Mutating a minibinder against an EthD domain-containing protein

The target is an EthD domain-containing protein from Winogradskyella.

Target sequence: MFKISVLYNNPENPSAFDAYYKEKHMPLVNQIEGLLNFELTRISSGPGGSPTDYYLLAELYFRDEEQMHESMGSPEGQATVDDLANFASAGVQIMVGKTVEW

Starting minibinder: SLSEEELRRLFEELARAVAEAVDAGDLKRASRILLEFLLKHPEYSSSSAFLKAVGRFVGDKELAAKVIRVYIFKELGAYPPYREAREEVERER

This is the structural model for those sequences.
Amino acid sequence: MFKISVLYNNPENPSAFDAYYKEKHMPLVNQIEGLLNFELTRISSGPGGSPTDYYLLAELYFRDEEQMHESMGSPEGQATVDDLANFASAGVQIMVGKTVEW
Amino acid sequence: SLSEEELRRLFEELARAVAEAVDAGDLKRASRILLEFLLKHPEYSSSSAFLKAVGRFVGDKELAAKVIRVYIFKELGAYPPYREAREEVERER
Repeated sequence: MFKISVLYNNPENPSAFDAYYKEKHMPLVNQIEGLLNFELTRISSGPGGSPTDYYLLAELYFRDEEQMHESMGSPEGQATVDDLANFASAGVQIMVGKTVEW
Repeated sequence: SLSEEELRRLFEELARAVAEAVDAGDLKRASRILLEFLLKHPEYSSSSAFLKAVGRFVGDKELAAKVIRVYIFKELGAYPPYREAREEVERER
């Protein structure tokens, strides 16, 4: 499979971030065709319980890289990416890659 | 070293120029504008730095969304308008 990982920095207002993500952003994500799985992880701490700069990890799974480009290039995919401007102003890190089964 | 006001003008001008190209359907021009900006300002080339700067300095959410769209799509890899823009810039060197 192919995966997009989106790692969100700590927002200035976590409650507003969560409310927006749940009520506005997730409905957009759910309209993306070819998205095989979608996982959200709240980052609670760094190593040994240390503070972390990161708040949330979103992981989007696609059949392959071509499917990822088709799905994200669609109107629904573009709308999802456009929506980052509404709640992710603290910044994100984006990683793409192929899942491995070793 | 740019002041806060200078950075605001810089990112607002970037967002307007990219958004104009997006609105015209000229995604290669939009991509080239972004590429040249990042080459000139490598301190903003990471997604964390770039999205923070856009969020901080671009008040118009529609402009911000359009420049973020071009940035994210280039980060997803295999984005033809950005690849084509990069190849053109490399040939001009």

All structures and binding effects here come from computation rather than measurement.

The first variant, A65I+R69D, is predicted to weaken binding sharply. In the starting binder's fourth helix, A65 rests against target D82 and R69 forms a salt bridge with it. The model cannot place the variant reliably, plausibly because aspartate turns that attraction into repulsion, though isoleucine may also crowd the site.

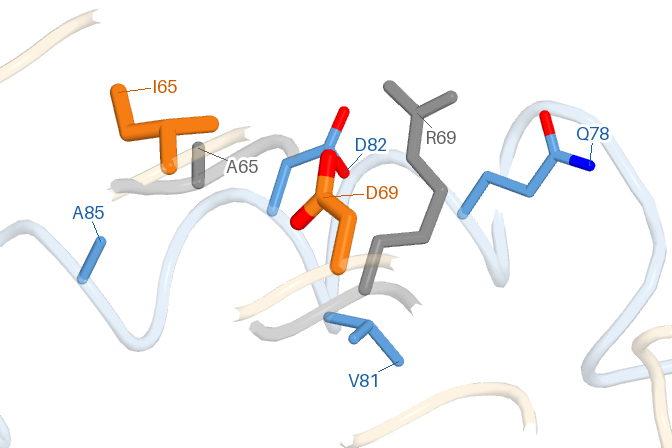
R69D and A65I near target V81, D82 and A85, with old side chains gray, new ones orange and target residues blue. Only one of the repeated predictions is pictured each time, with dashes for its possible hydrogen bonds; the text goes by what most predictions agree on, which may be fewer bonds.

K61P+A65R+I72L+L76G is far less likely to bind, by the model, and its position on the target is uncertain. Binder I72 had nestled against target V81, L84 and I94, and binder L76 against target I4, M68 and M72. Glycine removes the latter hydrophobic side chain, and both glycine and proline can unsettle a helix.

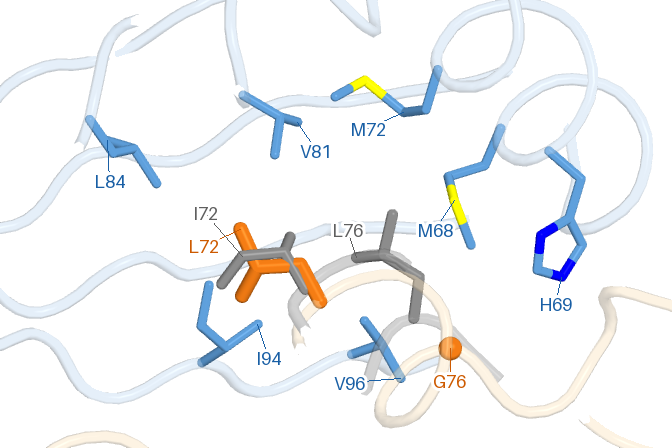
I72L and L76G, overlaid on the earlier pose, near target M68, M72, V81 and I94.

With S47M+K52Y+R69H+A78K, the modelled interaction gets much weaker and no dependable arrangement emerges. S47, in the binder's third helix, had hydrogen-bonded to the backbone of target V92 and I94. Methionine has no hydroxyl for that job, and histidine, shorter and mostly neutral, is probably a poor stand-in for arginine beside target D82.

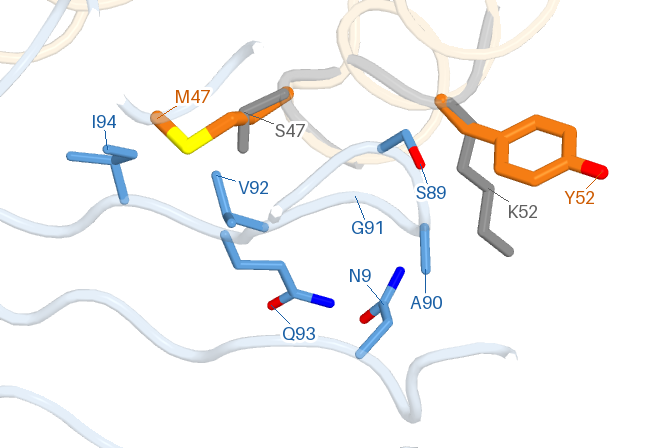
S47M and K52Y, overlaid on the earlier pose, near target A90, V92 and I94.

S47T+G55S+I72L+F73Y is expected to be a far weaker binder. Binder F73 had lain against target M72, G73, Q78 and V81. These mutations are chemically mild, so a close fit may matter, but without a trustworthy complex the contacts cannot say which is responsible.

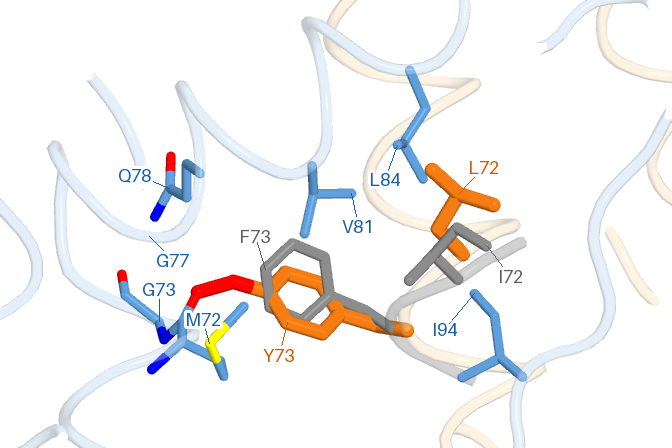
F73Y and I72L near target M72, G73, V81 and L84.

G55M+A78S is predicted to strengthen binding. G55, in the binder's third helix, only grazed target S89, whereas methionine reaches across A85, A88 and S89. In the binder's loop, S78 makes lighter contact with target H69 than alanine did. Filling space beside the target's small residues is the likelier source of the gain, although neither mutation is tested alone. Both carry forward into the running best.

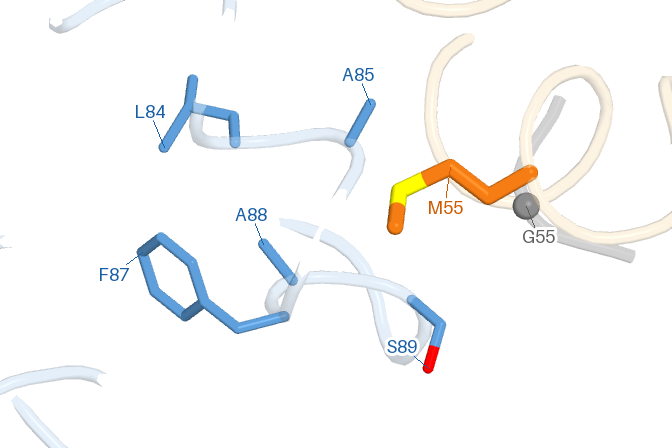
G55M near target A85, A88 and S89.

K52N+K61P+R69V+S78D is predicted to destabilize the complex severely, leaving the binder's placement in doubt. Binder K52 had leaned on target A90, and binder K61 had brushed A85 and N86. Valine cannot keep the salt bridge to target D82, and proline may disturb the fourth helix.

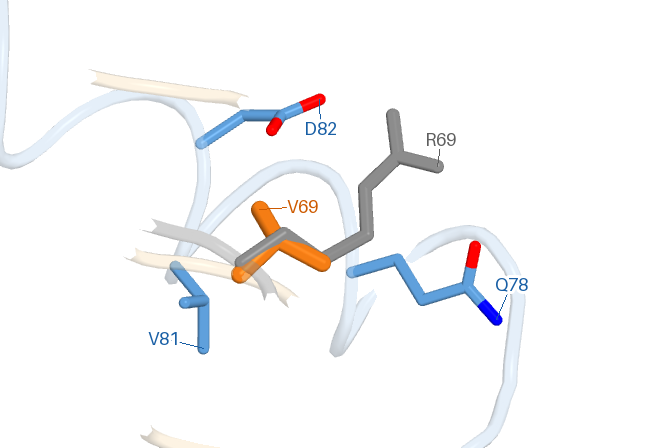
R69V near target Q78, V81 and D82.

For A65R+I72R, the modelled interaction again gets much weaker, with no reliable docking. Arginine at binder position 65 might seem a match for target D82, but the one at 72 brings a charge to hydrophobic V81, L84 and I94. The cost of burying it could outweigh any new attraction.

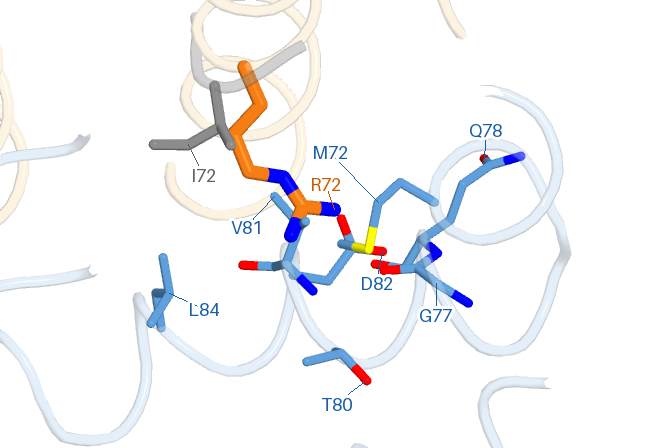
I72R, overlaid on the earlier pose, near target M72, V81 and L84.

By the model, K52Q+A65L+I68V+E75M is much less likely to bind. Binder I68 had rested on target A85, and binder E75 had skimmed V96. Valine shortens the reach toward A85 while leucine adds bulk beside target D82. Either could spoil the fit, but the variant's placement is too uncertain to tell.

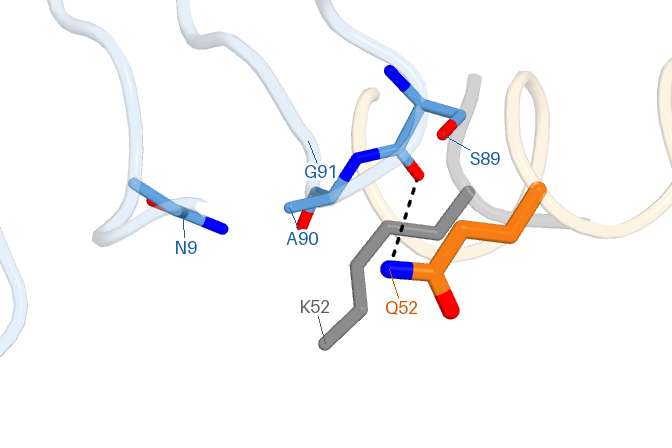
K52Q near target S89, A90 and G91.

K61R+F73T+L76V+G77K is predicted to weaken binding greatly, and the model settles on no convincing complex. Binder F73 and L76 had both touched target M72. Their replacements are smaller and branch close to the backbone, so they probably cover less of that surface and suit a helix less well. Losing glycine may also strain the binder's loop near target H69.

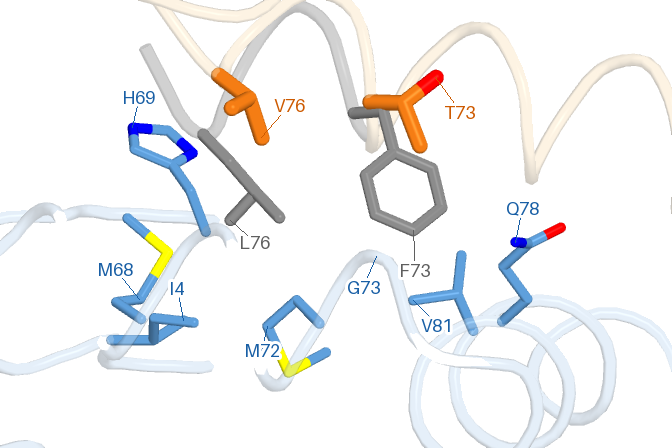
L76V and F73T, overlaid on the earlier pose, near target I4, M68, M72 and V81.

A much weaker binder is expected from I68T+R69F, which also lacks a credible position on the target. Threonine offers target A85 less hydrophobic surface than isoleucine did, and phenylalanine has no charge to pair with target D82. Both losses could contribute.

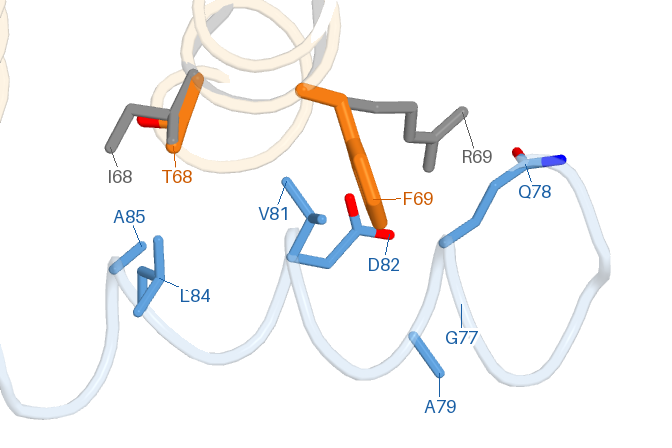
R69F and I68T, overlaid on the earlier pose, near target V81, D82 and A85.

L51V+M55R is predicted to destabilize the complex badly, and its geometry is unresolved. Binder L51 had contacted target V92, which valine may struggle to reach. Arginine puts a charge where methionine covered target A85, A88 and S89, none of which can balance it.

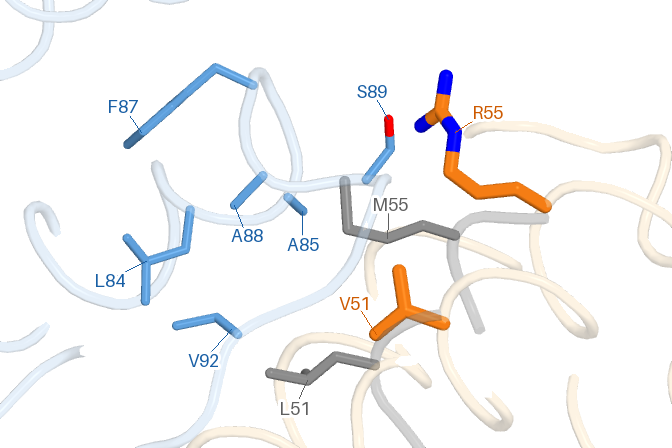
M55R and L51V near target A85, A88, S89 and V92.

The modelled interaction gets far weaker with E75R+L76I, and the binder cannot be docked with confidence. Isoleucine is as hydrophobic as leucine but branches earlier, so it may fit poorly against target I4, M68 and M72. The charge reversal near target V96 is another possible cause.

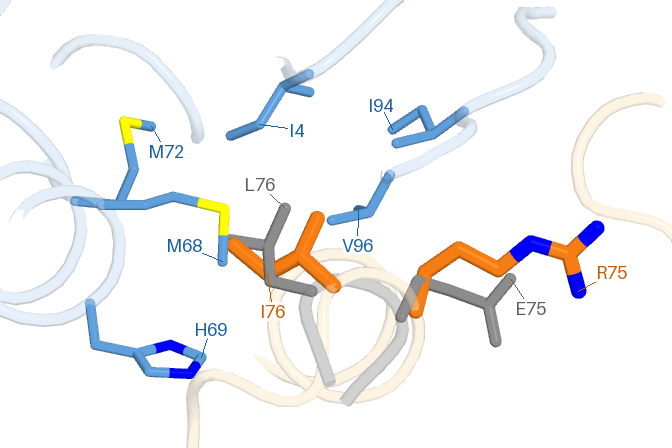
L76I and E75R near target I4, M68, M72 and V96.

S48W+K52R is less likely to bind, by the model, though the drop is more moderate. Binder S48 had a hydrogen bond to target N9 and a backbone-to-backbone one with V92. Tryptophan keeps neither and simply lies against N9, while binder residue 52 shifts its contact from target A90 to G91. The lost hydrogen bonds are a reasonable explanation.

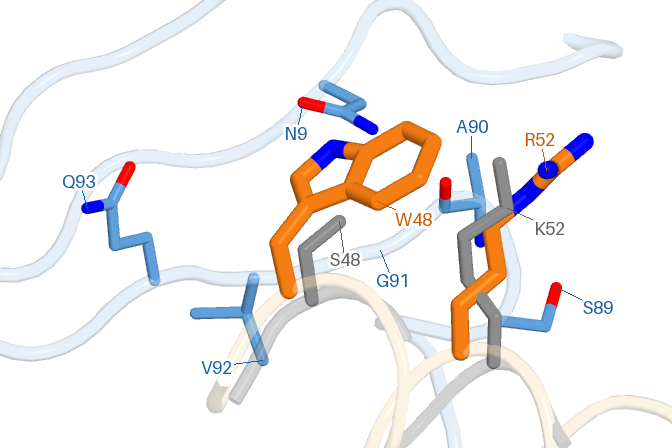
S48W and K52R near target N9, A90, G91 and V92.

K52P+M55F+A65T+F73Y is predicted to strengthen binding substantially. Binder P52 touches both A90 and G91 in the target's loop, where lysine touched only A90. Binder F55 covers the same target residues as methionine, with a broader, stiffer side chain, and T65 stays against target D82. Binder Y73 gives up some of phenylalanine's contacts but hydrogen-bonds to the backbone of target M72.

Elsewhere, binder K61 gains contact with target A85 and a hydrogen bond to N86, binder S47 settles against target V92, and binder L76 loses touch with target M68. No single mutation can take the credit, particularly as F73Y also appeared in a variant that fared poorly. All four carry forward into the running best.

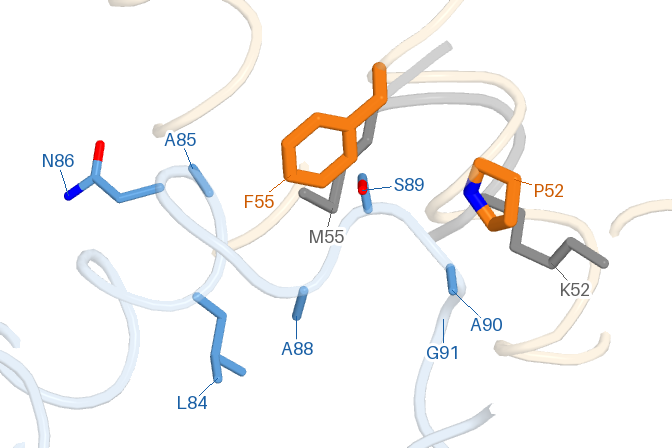
M55F and K52P near target A85, A88, S89, A90 and G91.

T65A+R69V+Y73F+S78F is expected to be a much weaker binder. Binder V69 touches target V81 and D82 but forms no salt bridge, and A65 only grazes D82 and A85. The phenylalanines keep contact with target M72 and H69, yet lose the hydrogen bonds that Y73 and S78 make to them in the running best. New contacts, such as binder L51 with target V92, apparently fail to compensate for these polar losses.

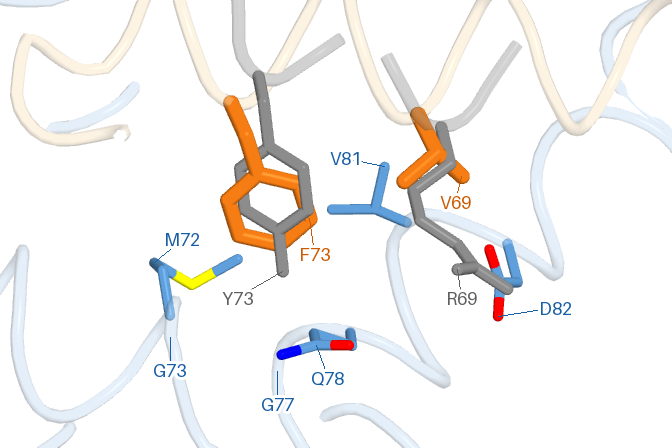
Y73F and R69V near target M72, Q78, V81 and D82.

P52S+F55I+R69A+L76W is predicted to destabilize the complex heavily, with no reliable placement. Serine and isoleucine probably cover less of the target from A85 to G91, alanine gives up the salt bridge to target D82, and tryptophan may be too large for leucine's place beside target I4 and M72.

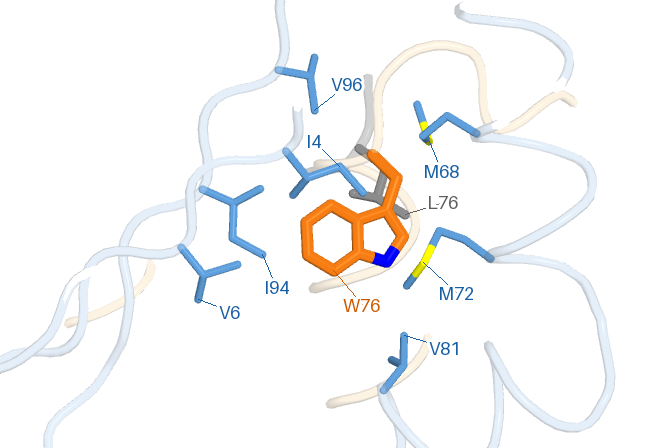
L76W, overlaid on the earlier pose, near target I4, M68 and M72.

The best design overall is the K52P+M55F+A65T+F73Y variant, which differs from the start by K52P+G55F+A65T+F73Y+A78S. It is predicted to bind far more strongly than the starting design, and its interface is modelled with confidence.

Final sequence: SLSEEELRRLFEELARAVAEAVDAGDLKRASRILLEFLLKHPEYSSSSAFLPAVFRFVGDKELATKVIRVYIYKELGSYPPYREAREEVERER

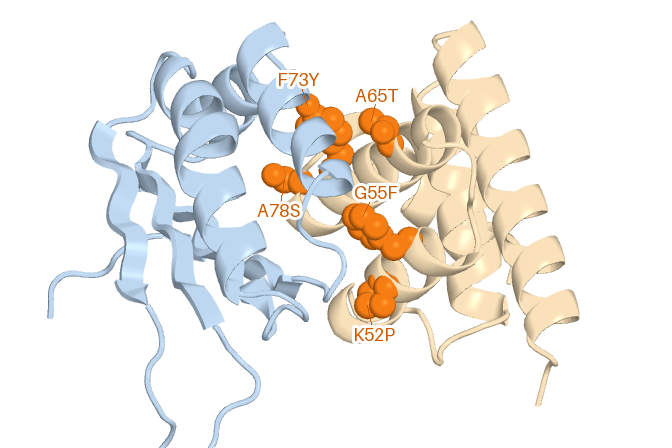
The final complex, with the target pale blue, the binder pale orange and side chains that differ from the start as orange spheres.

The predictions favor a hydrophobic center on the binder's fourth helix: I68 against target A85, I72 against V81, L84 and I94, and L76 against I4 and M72. On the third helix, they favor a large uncharged side chain at 55, such as phenylalanine or methionine, over target A85, A88 and S89, with compact P52 beside A90 and G91.

Around that center, the predictions favor well-placed polar groups. Binder R69 pairs with target D82, with modestly sized T65 alongside, and every variant that replaces this arginine is predicted to bind far more weakly. Binder S47 and Y73 hydrogen-bond to the backbone of target V92 and M72, respectively, while binder K61 bonds to target N86 and binder S78 to target H69.

Since every variant combines mutations, the warnings are inferences. On the binder, the predictions argue against losing the positive charge at 69, adding charge at 55 or 72, putting bulky residues at 47, 48 or 65, placing proline at 61, and reshaping the hydrophobic side chains at 68, 72 and 76.